Refining a minibinder against a SOUL heme-binding protein

A phenylalanine set between two pairs of prolines is the most distinctive residue of this site on the SOUL heme-binding protein from Clostridiaceae. A 64-residue helical minibinder was edited against this target, with each round of swaps made on the best design so far, the current lead. All structures were computed, and every verdict on binding is a prediction from the score of a modeled interface, not a measurement.

Target sequence: MSRYETAPYTVLIKEDNFELRQYDTYYTAAVEETSLNGSSGFNTIFDYISGNNEEQKKISMTTPVFNEMGKQTATTEFVMPSTLTGDTLPLPVNKRIRIKKNDPRLAASVTFSGTVSDSKIRDYEKKLIEWISKNGLNPTGNFYLARYNPPFIPPFLRRNEVLIDIIKDNAPQI

Starting binder: NEEFEKILKKIREYNSELADEIEEAYKKYGDKFLEEFIKESKKVFADENSADFLQFKAKYYEKQ

Computed backbone of the complex, before any changes:
């Protein structure tokens, strides 16, 4: 379906449109925005992958695009190809861009199609928390959104996900 | 459909393989695909500073 590399994970649990995933290591280029200047972050990351970096290197696209939503800020992350790591990723010229190493982690996801609106995201956040609780899992951090398709793809064909990270518990709960 | 072909030609300038996938999706899903694709494409291409357009450009632009 997608011809682009995706962030690497293994599915540990799958029930309907809910999954528990084990993500492997991957790198992202991330830009944090405030509501005051919310229009420039995508263009900034695009410039970076298109060669606006210290090596003038073009970087291949991947999927998905991650959007982490904090209370006062929003973070956009592009997944870097697995062929590039901390040693080979070019340094950004624009200091708003952070290159992040994402260590292996657990995440819970719910997949849905259609348009993405604030109310729909909140509804899926609630469903995901209910599923997490049902499975005895412990969420941590902020929810984030993953989008896999070009924006002109009809909504009924889109793959969207709401995610949250999961605390790994290797010991019996006391 | 003339509008579909015009939009598809524009998308092909950015990414020819994506344009081929869109043609295959139209063949598979018919008029529902066509109508919704045109509607969504007009929104994306209406404002090249929009988040949707910039995300599309960032993910799919391939220089020929």
């Amino acid at each position: 379906m997608s011809r682009y590399e995706t962030a690497p994970y293994t599915v540990l649990i799958k029930e309907d449109n809910f999954e528990l995933r084990q993500y492997d290591t991957y790198y992202t280029a991330a830009v944090e925005e405030t509501s005051l200047n919310g229009s420039s972050g995508f263009n900034t990351i695009f410039d970076y992958i298109s060669g606006n970096n210290e090596e003038q290197k073009k970087i291949s696209m991947t999927t998905p695009v991650f959007n982490e939503m904090g209370k006062q800020t929003a973070t956009t992350e592009f997944v870097m190809p697995s062929t590039l790591t901390g040693d080979t990723l070019p340094l950004p010229v624009n200091k708003r861009i952070r290159i992040k190493k994402n260590d292996p982690r657990l995440a819970a996801s719910v997949t849905f199609s259609g348009t993405v609106s604030d109310s729909k995201i909140r509804d899926y956040e609630k469903k995901l928390i209910e599923w997490i609780s049902k499975n005895g899992l412990n969420p941590t951090g902020n929810f984030y959104l993953a989008r896999y398709n070009p924006p002109f793809i009809p909504p009924f064909l889109r793959r969207n996900e709401v995610l949250i990270d999961i605390i790994k518990d290797n010991a019996p709960q006391i | 459909n003339e509008e579909f072909e015009k939009i598809l030609k524009k998308i092909r300038e950015y990414n020819s393989e994506l344009a081929d996938e869109i043609e295959e999706a139209y063949k598979k899903y018919g008029d529902k695909f066509l109508e919704e694709f045109i509607k969504e494409s007009k929104k994306v291409f209406a404002d090249e500073n929009s988040a949707d357009f910039l995300q599309f450009k960032a993910k799919y632009y391939e220089k020929q």

The starting binder, which the modeling could not place reliably on the target, was the first lead. Every swap below names a binder residue.

Round 1 combined E40->I/K57->G and was inferior by the score. The swaps removed charges from helices 3 and 4, and glycine tends to loosen a helix. With no dependable placement before or after, neither swap could be singled out.

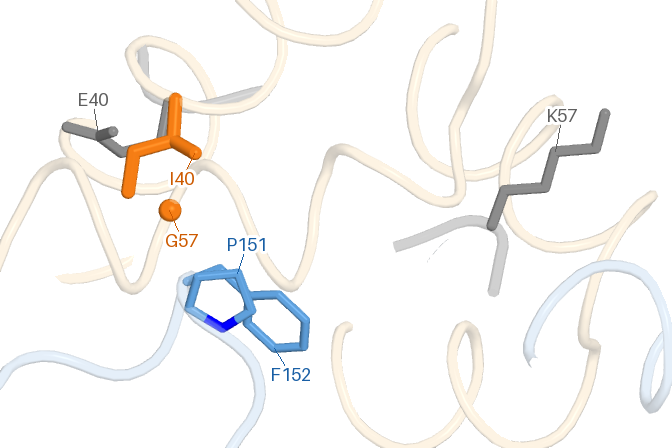
E40->I/K57->G near target P151 and F152, with the old binder laid onto the new pose; in close-ups, old side chains are gray, new ones orange and target residues blue. Here and below, any dashes link polar atoms that lie close in one sampled model; the discussion ignores those that don't recur across predictions.

In round 2, L18->M left the score about level. One hydrophobic side chain in helix 2 replaced another of similar size, and the binder's position stayed uncertain.

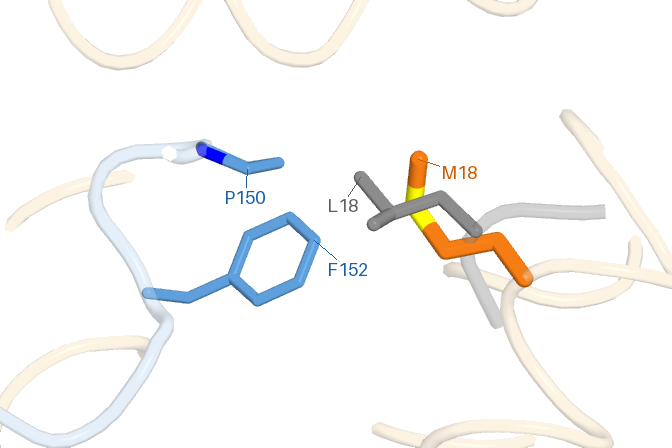
L18->M with target P150 and F152.

S41->Y, in round 3, also scored much like the lead. Adding a large aromatic ring to helix 3 did not settle how the binder sat.

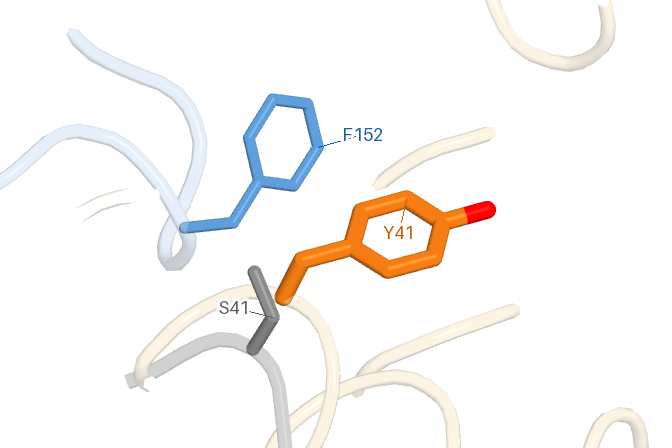
S41->Y with target F152.

Round 4 tried K63->D, with no real change in score. Reversing this charge in the binder's tail produced a salt bridge to the target's K58, but a pairing on a flexible end may be worth little. The swap was not kept.

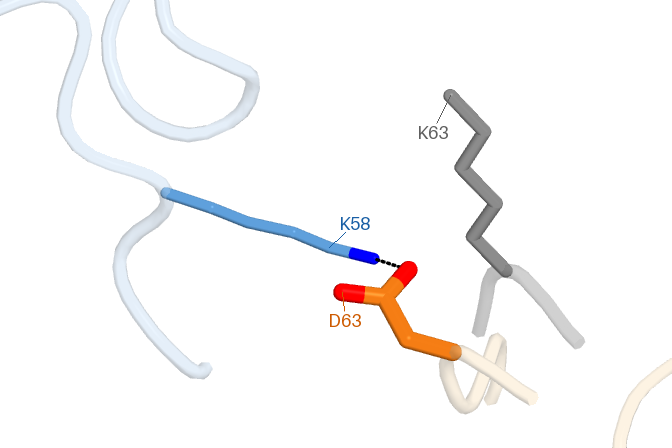
K63->D with target K58.

E40->D made round 5 inferior by the score. Aspartate kept the charge but has less reach and suits a helix less well. Either might have mattered, though neither model was reliable enough to tell.

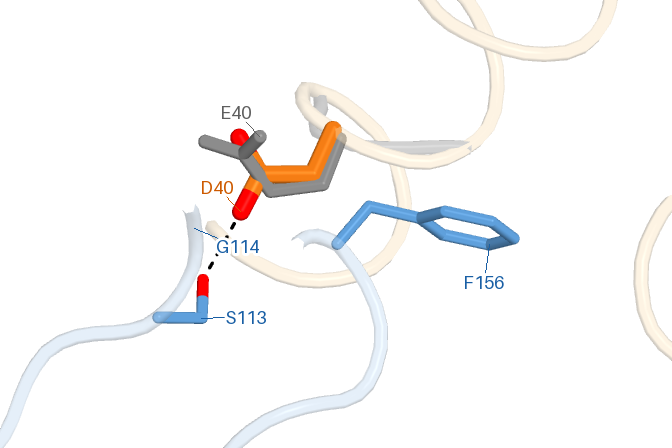
E40->D near target S113, G114 and F156, with the old binder laid onto the new pose.

For round 6, K57->A roughly tied with the lead. The small alanine made no consistent contact with the target, so losing the lysine apparently cost little.

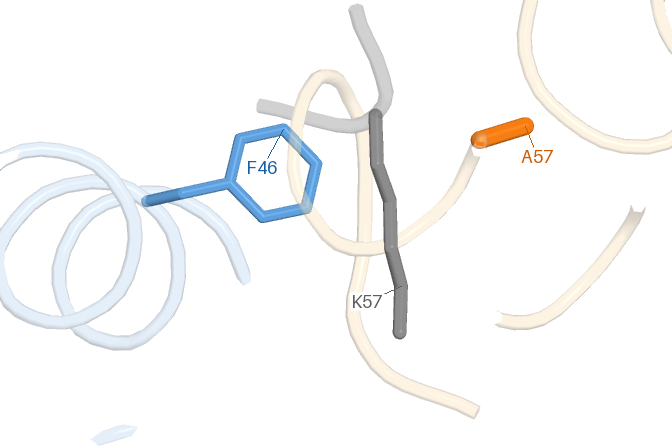
K57->A with target F46.

Round 7 introduced F56->W, and the score hardly moved. A larger ring in helix 4 left the docking as doubtful as before.

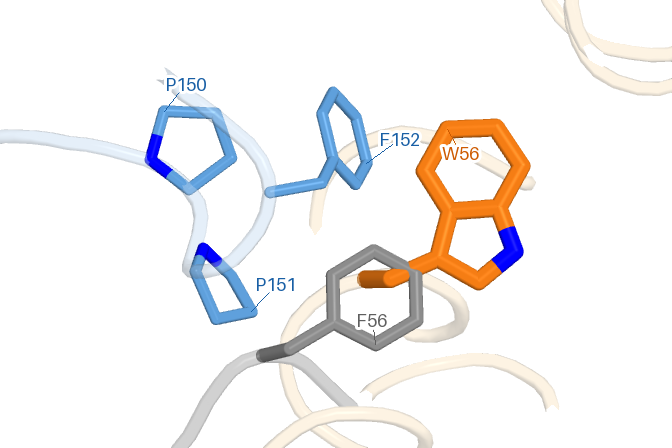
F56->W with target P150, P151 and F152.

With I11->W, round 8 was inferior by the score. Tryptophan may have been too bulky for this spot in helix 1, but there were no trustworthy contacts to explain the result.

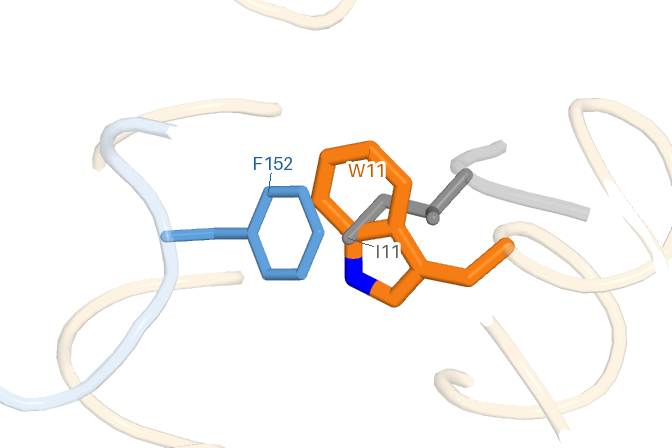
I11->W with target F152.

Round 9 made K57->R, which was superior by the score and became the current lead. Where the lysine design had no settled position, arginine hydrogen-bonded to the target's N43 and lay against F46 on the same helix. Its flat guanidinium group can both donate hydrogen bonds and rest on an aromatic ring. That combination probably explained why it helped when alanine had not.

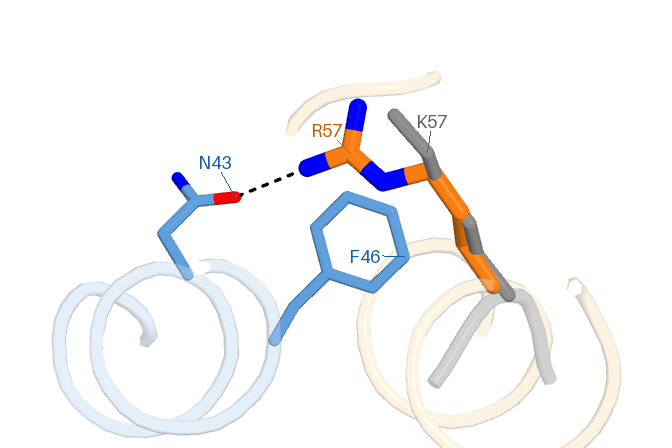
K57->R with target N43 and F46.

Y60->F followed in round 10 and was far inferior by the score. The tyrosine in helix 4 had rested against the target's Y4 and P150; with phenylalanine, the binder could no longer be placed with confidence. Only a hydroxyl had been removed, suggesting that it mattered, although these contacts did not show how.

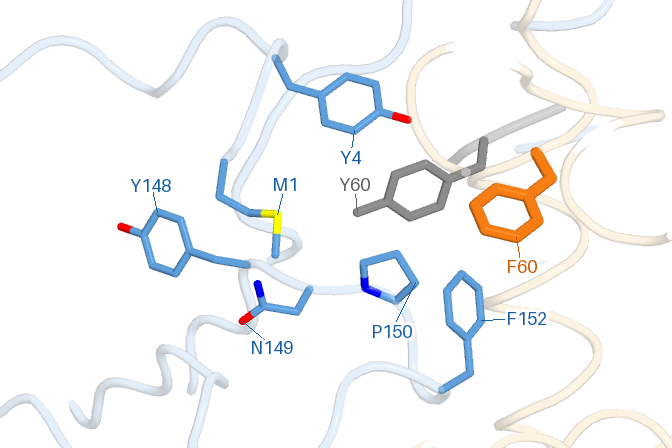
Y60->F with target Y4, Y148, N149 and P150.

In round 11, E62->L proved inferior by the score. The glutamate, just past helix 4, had grazed the target's Y4 and M61, while leucine only brushed F46. A hydrophobic side chain presumably found too little cover there to pay for itself.

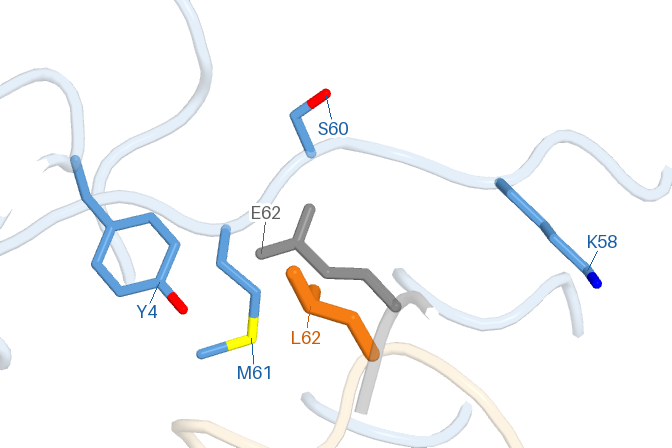
E62->L with target Y4, K58, S60 and M61.

Round 12 brought S41->G, superior by the score and so carried forward. Serine and glycine alike made only glancing contact with the target's F152. Elsewhere, the binder's E36 gained contact with the target's P155, and its K59 lost contact with T63. Helix 3 may have resettled against the proline-rich loop, but simple crowding was a doubtful explanation, since tyrosine had been neutral here in the starting design.

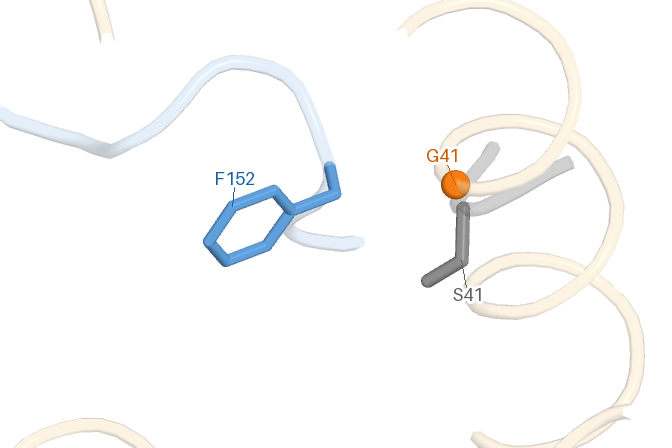
S41->G with target F152.

The swap in round 13, I22->F, gave a design far inferior by the score. Isoleucine in helix 2 had nestled against the target's F152, and with phenylalanine the docking became unreliable. The larger, rigid ring probably intruded on space that F152 needed.

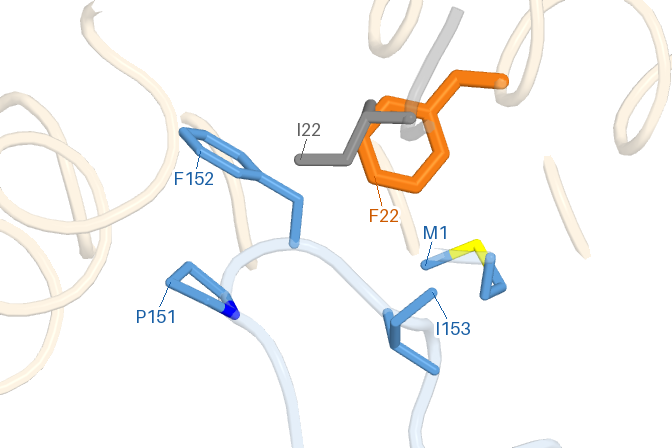
I22->F with target M1, P151, F152 and I153.

K59->Q came in round 14; it was superior by the score and took over as lead. Like lysine, glutamine lay against the target's strand residues V65 and F78, but it added a hydrogen bond to the backbone of T62. The binder's N49 lost a backbone hydrogen bond to the target's S39. A neutral side chain plausibly suited this hydrophobic patch better than a charged one.

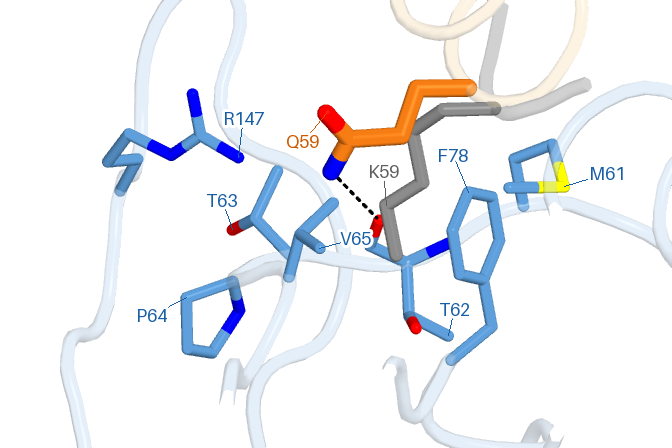
K59->Q with target T62, V65, F78 and R147.

Round 15 tested V44->I, and the result was far inferior by the score. Valine in helix 3 had touched the target's P151 and F152, whereas isoleucine reached only P151. The binder's F45 also lost F152, and its Q59 lost the bond to T62. One extra carbon seemed enough to pry apart a close fit.

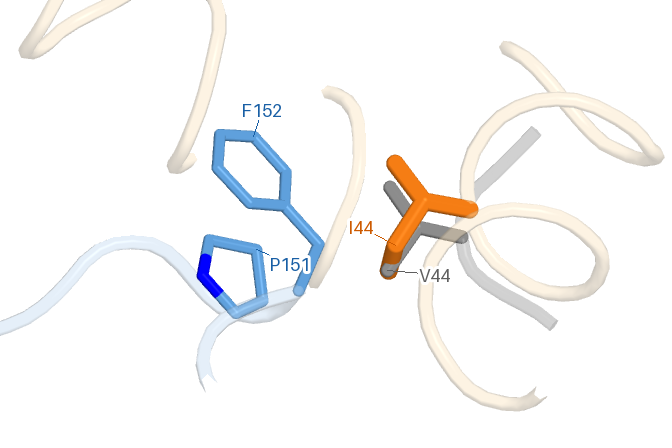
V44->I with target P151 and F152.

Round 16 paired N15->M/E40->W, which was far inferior by the score. The binder's loop residue N15 had hydrogen-bonded to the target's Y4, while E40 had lain along F152 and P155 and formed a salt bridge with R158. Neither replacement could reproduce those polar interactions, and the binder lost its defined position. The blame could not be divided between the swaps.

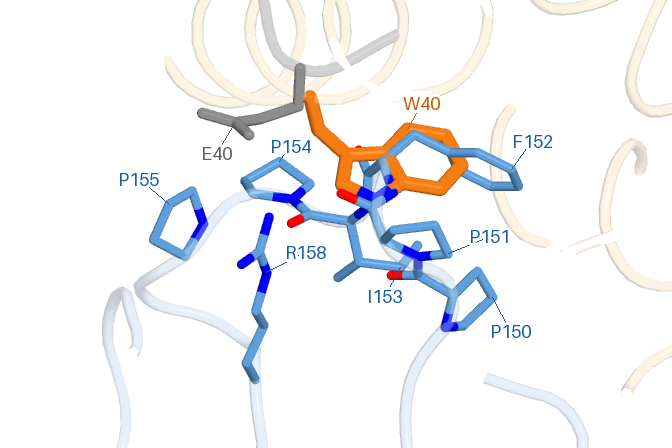
E40->W, from N15->M/E40->W, near target F152, P155 and R158, with the variant laid onto the earlier design's pose.

F45->Y, in round 17, was far inferior to the lead by the score. Phenylalanine in helix 3 had pressed against the target's F152, but tyrosine kept no lasting contact, and the binder's L54 came away from the target's F42. The added hydroxyl was probably hard to accommodate in tight, nonpolar surroundings.

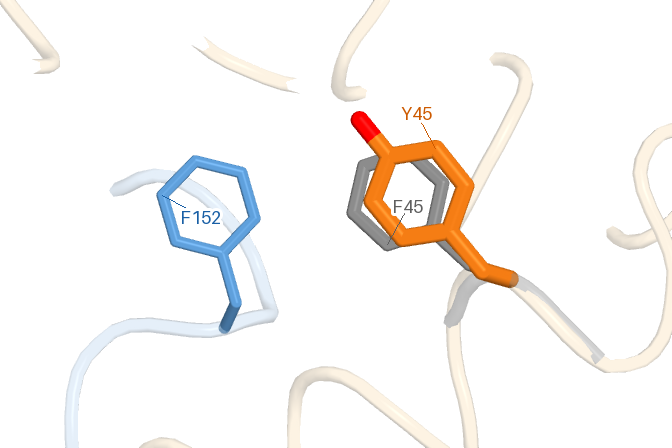
F45->Y with target F152.

Round 18 joined Q55->R/Q59->V, a pair that was superior by the score and became the current lead. At position 55, glutamine had touched only the target's F42. Arginine extended to V65, R147 and P151 as well and hydrogen-bonded to the backbone of N149, despite lying near the like charge of R147. Valine at 59 kept the target's F78 but gave up V65 and the bond to T62. The binder's Q64 gained a backbone hydrogen bond to the target's K58, and its L54 lost S39. Arginine's reach offered a plausible explanation, but neither swap was tested alone.

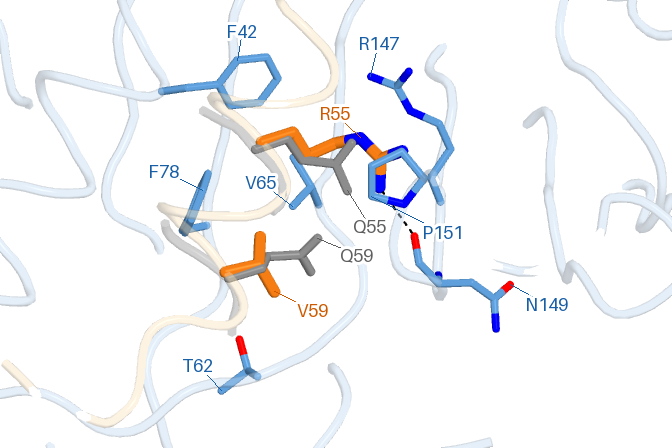
Q55->R/Q59->V with target F42, V65, F78, R147, N149 and P151.

Round 19 returned to Y60->F on this newer lead, and it was inferior by the score. Phenylalanine kept the target's Y4, N149 and P150 and added T63, but could not make tyrosine's hydrogen bond to the backbone of Y148. The binder's L54 traded the target's F42 for S39, and its Q64 lost the bond to K58. The penalty was milder than in round 10, yet both comparisons pointed to a useful hydroxyl.

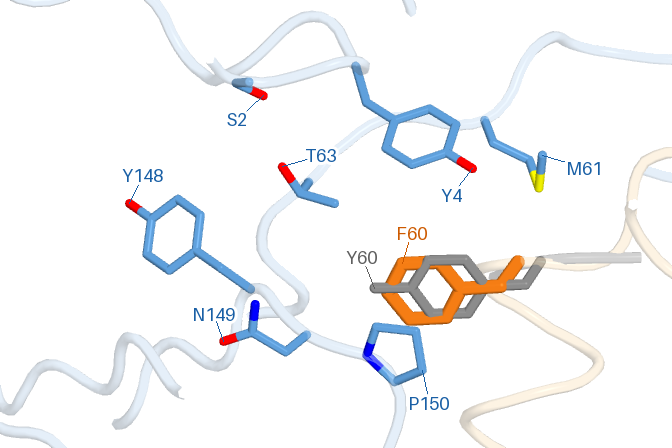
Y60->F with target Y4, T63, Y148, N149 and P150.

The best design overall was the lead from round 18, carrying S41->G/Q55->R/K57->R/K59->V relative to the start. It was far superior to the starting binder by the score, and its interface was predicted with confidence.

Final binder: NEEFEKILKKIREYNSELADEIEEAYKKYGDKFLEEFIKEGKKVFADENSADFLRFRAVYYEKQ

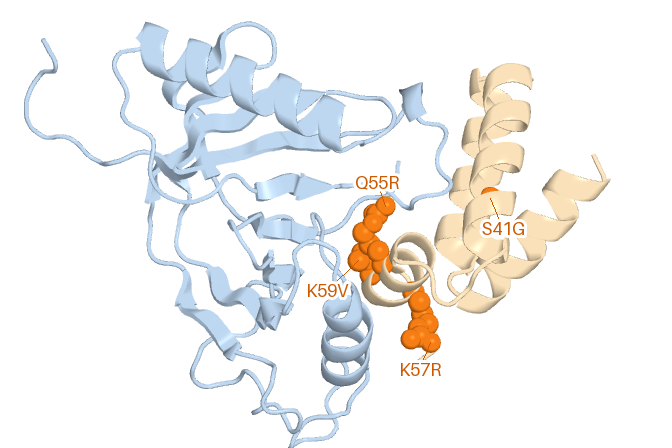
The whole final complex, with the target pale blue, the binder pale orange and side chains that differ from the start as orange spheres.

The predictions favored, above all, a snug hydrophobic cradle for the target's F152, formed by the binder's I11, L18, I22, F37, V44, F45 and F56. Enlarging positions 22, 44 or 45, even by one atom at the latter two, was heavily penalized. Alongside, the binder's Y29 and F33 covered the target's P154 to L157 stretch, and glutamate at 40 met the target's R158. Every design that replaced that glutamate scored lower, though only aspartate was tried alone. Glycine was preferred to serine at 41, for reasons that remained unclear.

On helix 4, the predictions favored side chains that combined packing with hydrogen bonding: arginine at 57 for the target's N43 and F46, and tyrosine at 60 for Y4, P150 and the Y148 backbone. They also favored a neutral residue at 59 against the target's F78, with valine supported only together with arginine at 55, which reached the N149 backbone. The changes to avoid, by these predictions, were extra bulk in the close-fitting parts of the cradle, leucine at the peripheral position 62, and the loss of polar groups that already had partners on the target.